Researcher: The target is an HTH luxR-type domain-containing protein from Bacillales, and the site is a short loop with the helices around it.

Target sequence: MYLKENDFTHKPLLTKREREVFELLVQDKTTKEIAQELFISEKTVRNHISNAMQKLGVKGRSQAVVELLRMGELKL

The binder is a nanobody, numbered sequentially along its chain, starting as: EVQLVESGGGVVQPGGSLRLSCAASGFTFSDFAMSWVRQAPGKGPEWVSAINDDSALIYYADSVKGRFTISRDNSKNTLYLQMNSLRPEDTALYYCAKDVYRKDLDIKGISSQGTLVTVSS

A model of the two together, with the target as the first chain:
């Protein structure tokens, strides 16, 4: 679980929760595993993924991961 | 900015009851697990209870199980703790936390004052 003390100086594309979900997706975690790690429902994990995909204009979570890596929003 | 405001504390006799509330703002409340943590005078923080985003999973510390009930109302952005059969050892400052409390996790980023519960005859 990741906690930040610093304010961002700009408006990030992903919410904090969306970023946490995608950081776990790049570790090849399933929706169930992500839900367990974050202590939230699988429905809420899927909602975060869907909301991020909408923001990126992509139709698949693999496409979302690739696009976020290209933009520098995720790191491996 | 994340804000958590606790209320409902007070002075009660042993065996009494109190209901604590935590009003949340500055984040999407329904996306997060929530927890209650307490700190007795002169002691370190102690985990009390946690509830996931949709209330399907709920955990209690052994010391409060059967006496305390955690709940949430996502439409009101509010977390609750119903405390029954209170004992003097429940005397503490109670504060709520965004996400699940773990004893190896630093909870810095939560700026709340808590609500004081005093159980005394």
């Amino acid at each position: 679980m990741y906690l930040k003390e610093n304010d961002f100086t700009h408006k990030p594309l992903l919410t904090k929760r969306e970023r946490e979900v995608f950081e776990l997706l790049v570790q090849d975690k399933t929706t169930k595993e992500i839900a367990q790690e974050l202590f939230i429902s699988e429905k809420t994990v899927r909602n975060h993924i869907s909301n991020a995909m909408q923001k990126l204009g992509v139709k698949g979570r693999s496409q979302a991961v690739v696009e976020l890596l290209r933009m520098g929003e995720l790191k491996l | 900015e994340v804000q958590l405001v606790e209320s409902g504390g007070g002075v009660v006799q042993p065996g009494g009851s109190l209901r604590l509330s935590c009003a949340a703002s500055g984040f999407t409340f329904s996306d997060f697990a929530m927890s209650w943590v307490r700190q007795a005078p002169g002691k370190g923080p102690e985990w009390v209870s946690a509830i996931n985003d949709d209330s399907a999973l709920i955990y209690y510390a052994d010391s409060v199980k059967g006496r305390f009930t955690i709940s949430r109302d996502n439409s009101k952005n509010t977390l609750y703790l119903q405390m029954n059969s209170l004992r003097p050892e429940d005397t503490a400052l109670y504060y709520c936390a965004k996400d699940v409390y773990r004893k190896d996790l630093d909870i810095k980023g939560i700026s709340s004052q808590g609500t004081l519960v005093t159980v005394s005859s």

Modeller: All structures and outcomes here are computed, not measured, and come from comparing predicted interfaces.

Researcher: What do F32->I and D99->L do to the binder?

Modeller: The start has no reliable pose, so the old contacts are unknown. The mutant ranks about level with it and is just as hard to place. The start remains the current lead.

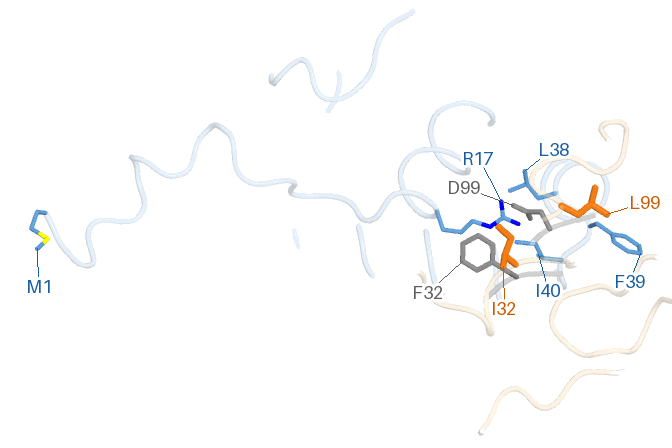
Binder mutations F32->I and D99->L near target R17 and F39, with old side chains gray, new ones orange and target residues blue. These views use one predicted model apiece and draw its polar contacts as dashes; only those that persist from model to model count as bonds in the text.

Researcher: And D54->N with D99->Y?

Modeller: This mutant ranks lower. With neither design placed reliably, contacts cannot explain why.

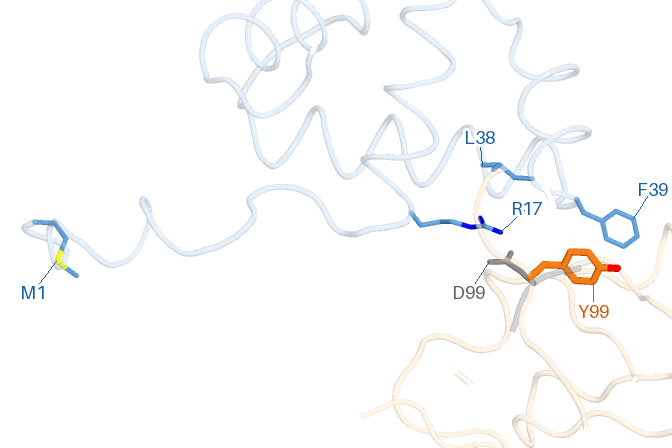
Binder mutation D99->Y with target R17, L38 and F39.

Researcher: What about A33->P and L57->R?

Modeller: The pair scores far above the start and becomes the current lead. A pose emerges: binder P33 rests against target F39, while binder R57 lies along target Q36 and F39 and hydrogen-bonds to the backbone of A35 and I40. Proline may stiffen the binding loop, and arginine offers donors for backbone oxygens, but their contributions cannot be separated.

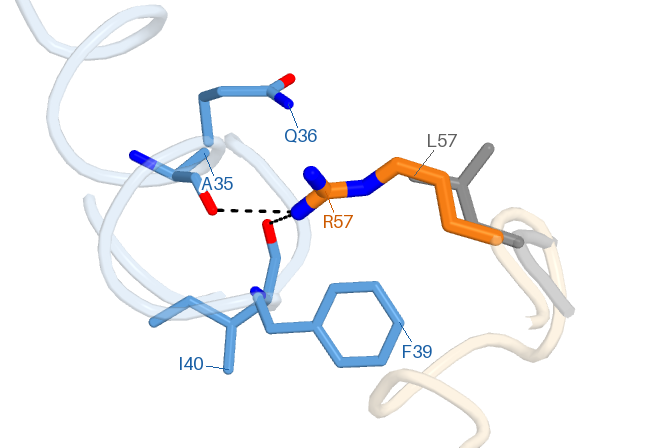
Binder mutation L57->R with target A35, Q36, F39 and I40.

Researcher: How do N52->M and D53->S compare?

Modeller: Binder N52 touches target F39. Binder D53 sits against target I40 and S41, hydrogen-bonding to the S41 backbone and the S41 and T44 side chains. The mutant ranks far lower and has no dependable pose. Serine probably cannot reproduce the carboxylate's network, though methionine may also interfere.

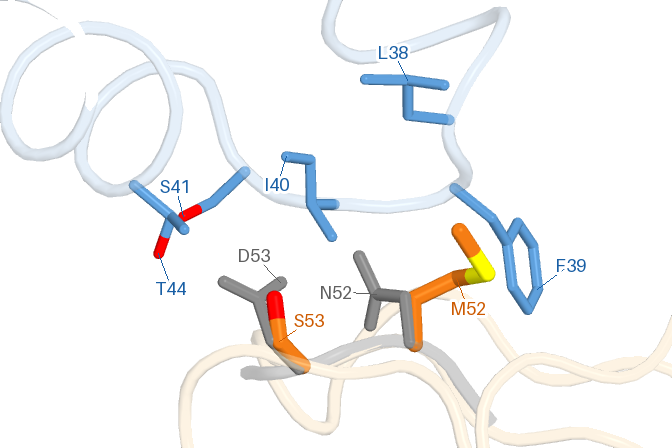
Binder mutations N52->M and D53->S, overlaid on the earlier pose, with target F39, S41 and T44.

Researcher: What happens with D31->M and D106->N?

Modeller: Binder D31 touches target H48, and binder D106 has no consistent partner. This is a better predicted binder, and both mutations carry forward. M31 spreads across target T44, N47 and H48, while N106 still makes no lasting contact. A flexible, nonpolar chain may cover that helix better. A close approach between negative charges, binder D99 and target E20, also disappears.

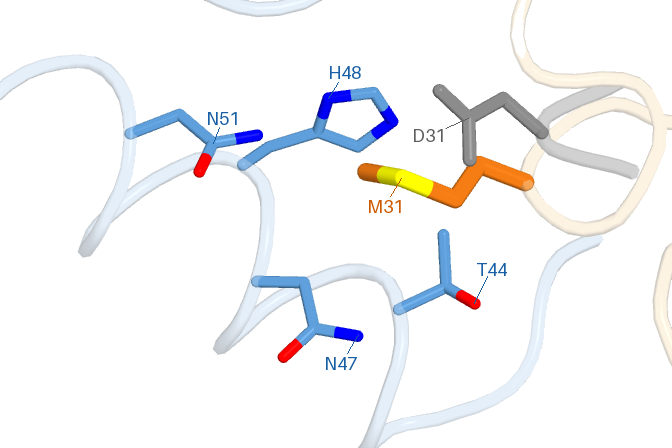
Binder mutation D31->M with target T44, N47 and H48.

Researcher: And P33->T with D99->E?

Modeller: Binder P33 now meets target F39 and I40, and binder D99 forms a salt bridge with target R17. The mutant scores far below the current lead, with its placement uncertain. Losing proline's compact ring or lengthening the acid could each upset the fit.

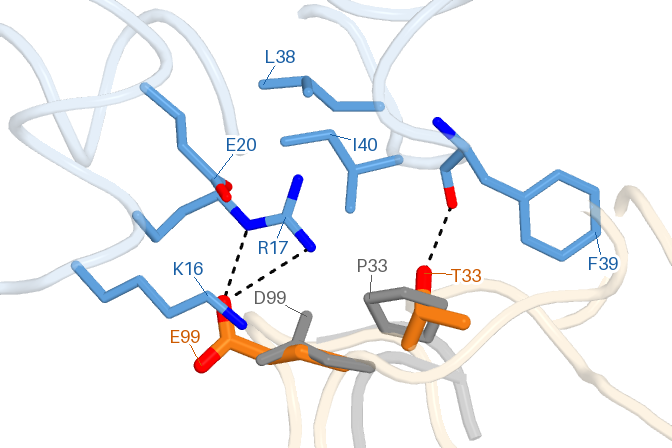
Binder mutations P33->T and D99->E with target R17, F39 and I40.

Researcher: What if M31->D and R57->L restore the starting residues there?

Modeller: Binder M31 covers target T44, N47 and H48. Binder R57 touches target Q36 and F39, its backbone hydrogen bonds now going to A35 and Q36. This mutant ranks far lower. D31 reaches only target H48, and L57 only F39. Leucine's side chain cannot donate hydrogen bonds, which likely compounds the reduced packing.

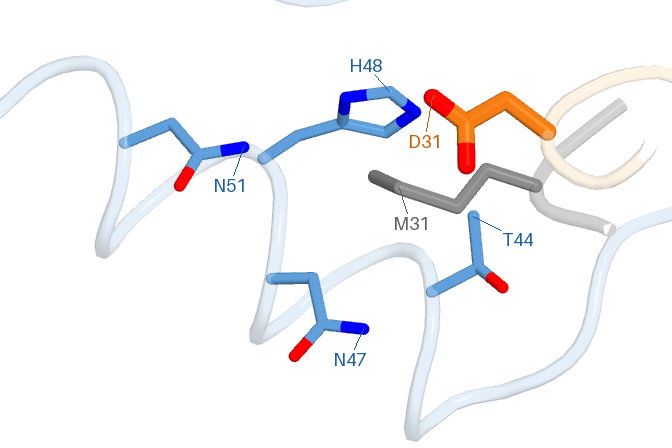
Binder mutation M31->D with target T44, N47 and H48.

Researcher: And M31->T with R57->W, replacing the same helix contact and backbone donor?

Modeller: That gives a much poorer predicted binder. T31 touches only target T44. W57 lies against target A35, Q36 and F39 without the hydrogen bonds, suggesting that bulk is no substitute for arginine's donors, although the shorter T31 may share responsibility.

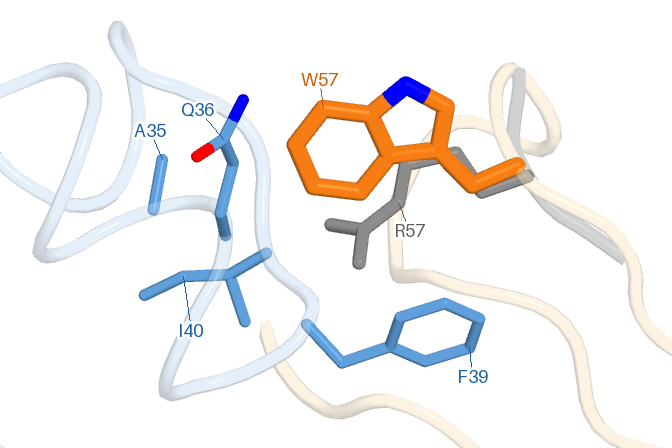
Binder mutation R57->W with target A35, Q36 and F39.

Researcher: What about D53->S with Y59->H?

Modeller: Binder D53 hydrogen-bonds to target S41 and T44, and binder Y59 leans on target F39. The mutant scores far lower and cannot be placed with confidence. Serine's shorter reach is again a plausible cause, but the histidine's effect is not isolated.

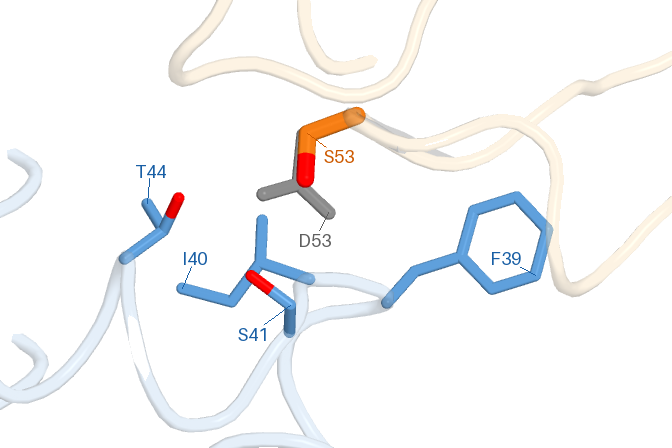
Binder mutation D53->S, overlaid on the earlier pose, with target I40, S41 and T44.

Researcher: How about I51->A and D53->T?

Modeller: Binder I51 only grazes target F39, whereas D53 holds that polar network. The pair ranks far below the current lead, leaving no reliable pose. Threonine, like serine, offers a hydroxyl where two accepting oxygens seem preferred. Shrinking I51 might also loosen the nanobody's own packing.

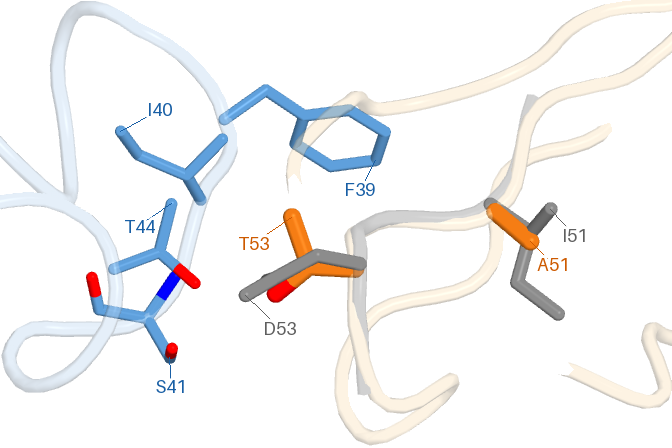
Binder mutations I51->A and D53->T, overlaid on the earlier pose, with target F39, S41 and T44.

Researcher: What do M31->L and P33->Y do?

Modeller: Binder M31 lies on the target helix carrying H48, and binder P33 on target F39 and I40. The result is a far poorer predicted binder with an unresolved pose. Tyrosine may be too large for proline's place, and branched leucine may follow the helix less easily.

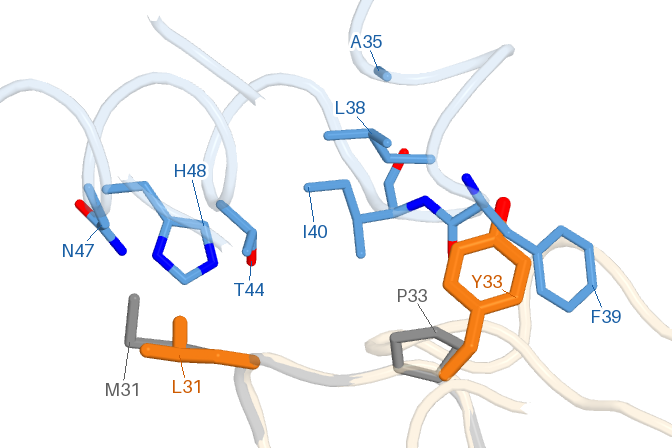
Binder mutations M31->L and P33->Y, overlaid on the earlier pose, with target F39, I40 and H48.

Researcher: And N52->W with R102->L?

Modeller: Binder N52 sits against target F39, while binder R102 just brushes target Q36. This mutant ranks far lower, and its contacts are uncertain. Tryptophan could crowd the target loop, though an effect of removing the arginine cannot be excluded.

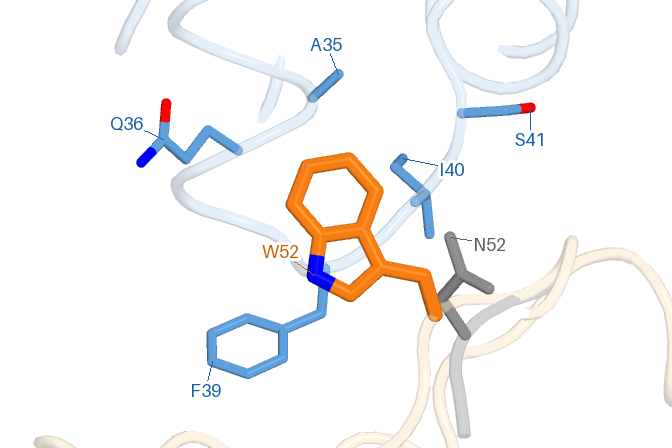
Binder mutation N52->W with target F39, I40 and S41.

Researcher: What about D54->S and D99->E?

Modeller: Binder D54 skims target S41, and binder D99 pairs with target R17. The mutant scores below the current lead. S54 keeps the light touch and E99 keeps the salt bridge, but binder Y101 loses its packing against target L38. The longer acid may shift the loop that carries Y101.

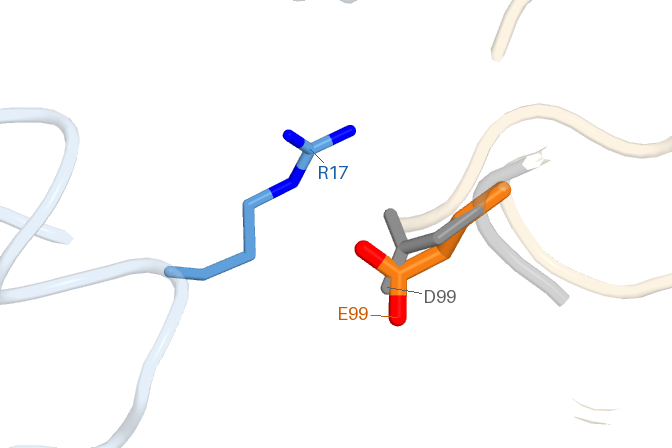
Binder mutation D99->E with target R17.

Researcher: How does M31->D fare alongside Y101->D?

Modeller: Binder M31 spans target T44, N47 and H48, and binder Y101 rests on target L38 and F39. The mutant ranks far lower. D31 only grazes target I40, T44 and H48, and D101 has no stable contact. Short, charged side chains probably cover both patches poorly.

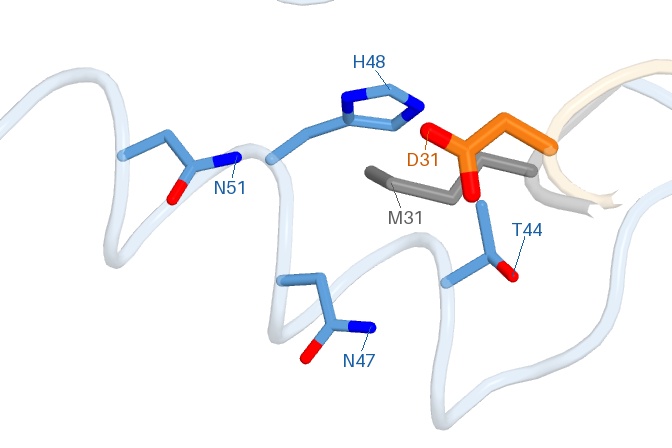
Binder mutation M31->D with target T44, N47, H48 and N51.

Researcher: And F32->T with Y59->K?

Modeller: Binder F32 lightly touches target R17 and H48, and binder Y59 meets target F39. This mutant ranks higher and becomes the current lead. T32 has no persistent contact, while K59 still lies against F39, presumably through its hydrocarbon stem. The contacts do not explain the gain.

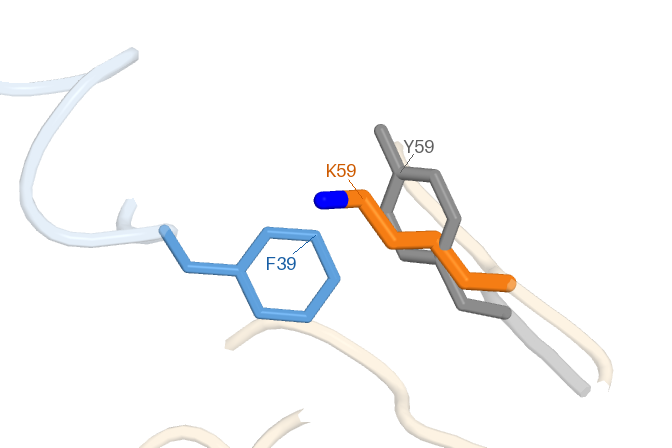
Binder mutation Y59->K with target F39.

Researcher: What happens with M31->I and P33->Y?

Modeller: In the current lead, M31 touches target T44 and H48, and P33 touches target F39 and I40. The mutant scores far below it. I31 keeps only T44, and Y33 meets target R17 and F39 but loses I40. Branching and added bulk seem to spoil the fit.

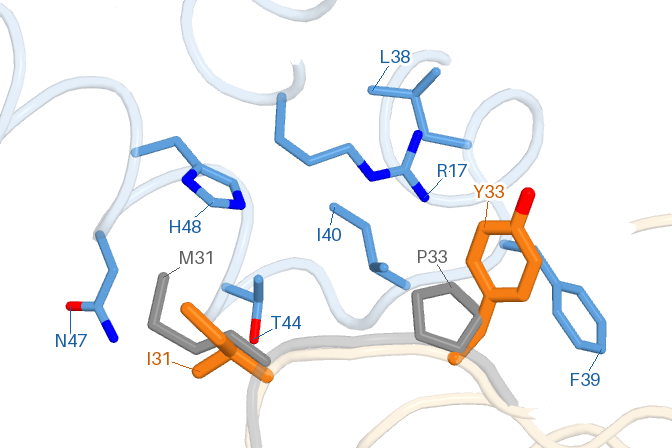
Binder mutations M31->I and P33->Y with target R17, F39, I40, T44 and H48.

Researcher: What about M31->G with I51->H?

Modeller: Binder M31 supplies that helix packing, and binder I51 scarcely reaches target F39. This is a much poorer predicted binder, without a trustworthy pose. Glycine has no side chain to pack, and polar histidine may disturb the nanobody around position 51.

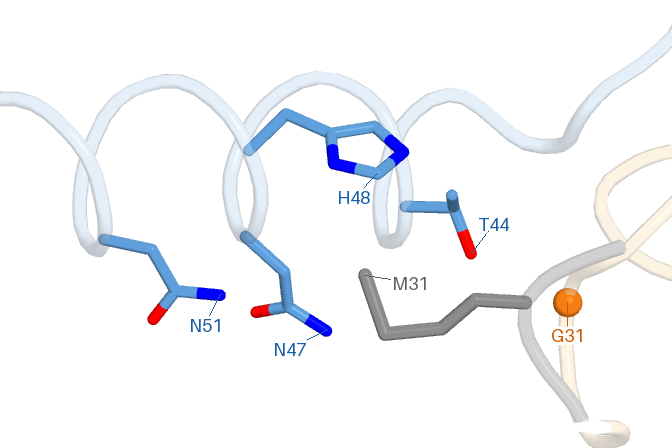
Binder mutation M31->G, overlaid on the earlier pose, with target T44, N47 and H48.

Researcher: And M31->L with N52->L?

Modeller: The old residues contact target T44 and H48, and target F39, respectively. The mutant ranks far lower and has no settled placement. Hydrophobicity alone appears insufficient; methionine's shape, asparagine's polarity or both may matter.

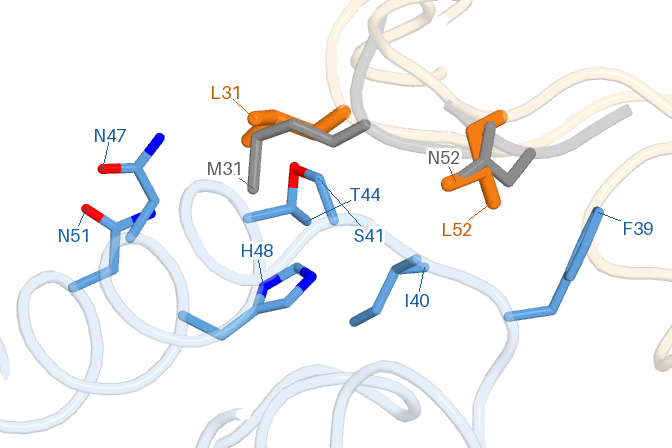
Binder mutations M31->L and N52->L with target F39, T44 and H48.

Researcher: Which design is best overall?

Modeller: The one carrying D31->M, F32->T, A33->P, L57->R, Y59->K and D106->N. It ranks far above the start and has a confidently predicted interface.

Its sequence is: EVQLVESGGGVVQPGGSLRLSCAASGFTFSMTPMSWVRQAPGKGPEWVSAINDDSARIKYADSVKGRFTISRDNSKNTLYLQMNSLRPEDTALYYCAKDVYRKDLNIKGISSQGTLVTVSS

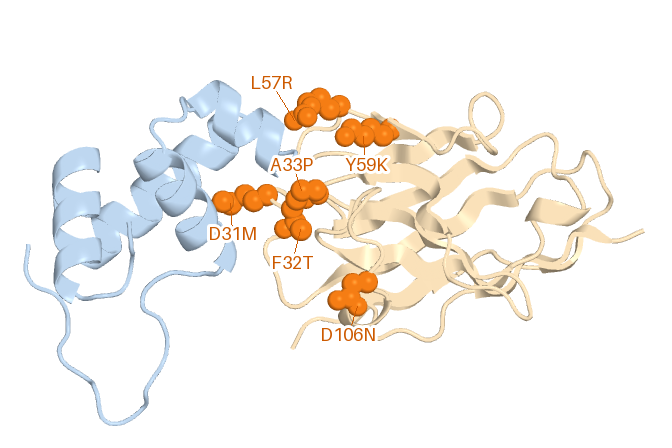
The whole final complex, with the target pale blue, the binder pale orange and side chains that differ from the start as orange spheres.

Researcher: So what does this target want from a binder?

Modeller: The predictions favor surrounding target F39 with binder P33, A50, N52, R57 and K59, and securing both sides of that loop with hydrogen bonds. Binder R57 donates to the backbone of target A35 and Q36, while the carboxylate of binder D53 engages target S41 and T44. They also favor a flexible, unbranched methionine at binder position 31 against target T44 and H48, and a short acid at binder position 99 facing target R17.

Because the mutations come in pairs, individual preferences are inferences. With that caution, the predictions argue against serine or threonine at binder position 53, large nonpolar residues at 52 or 57, threonine or tyrosine at 33, short or branched residues at 31, and aspartate at 101.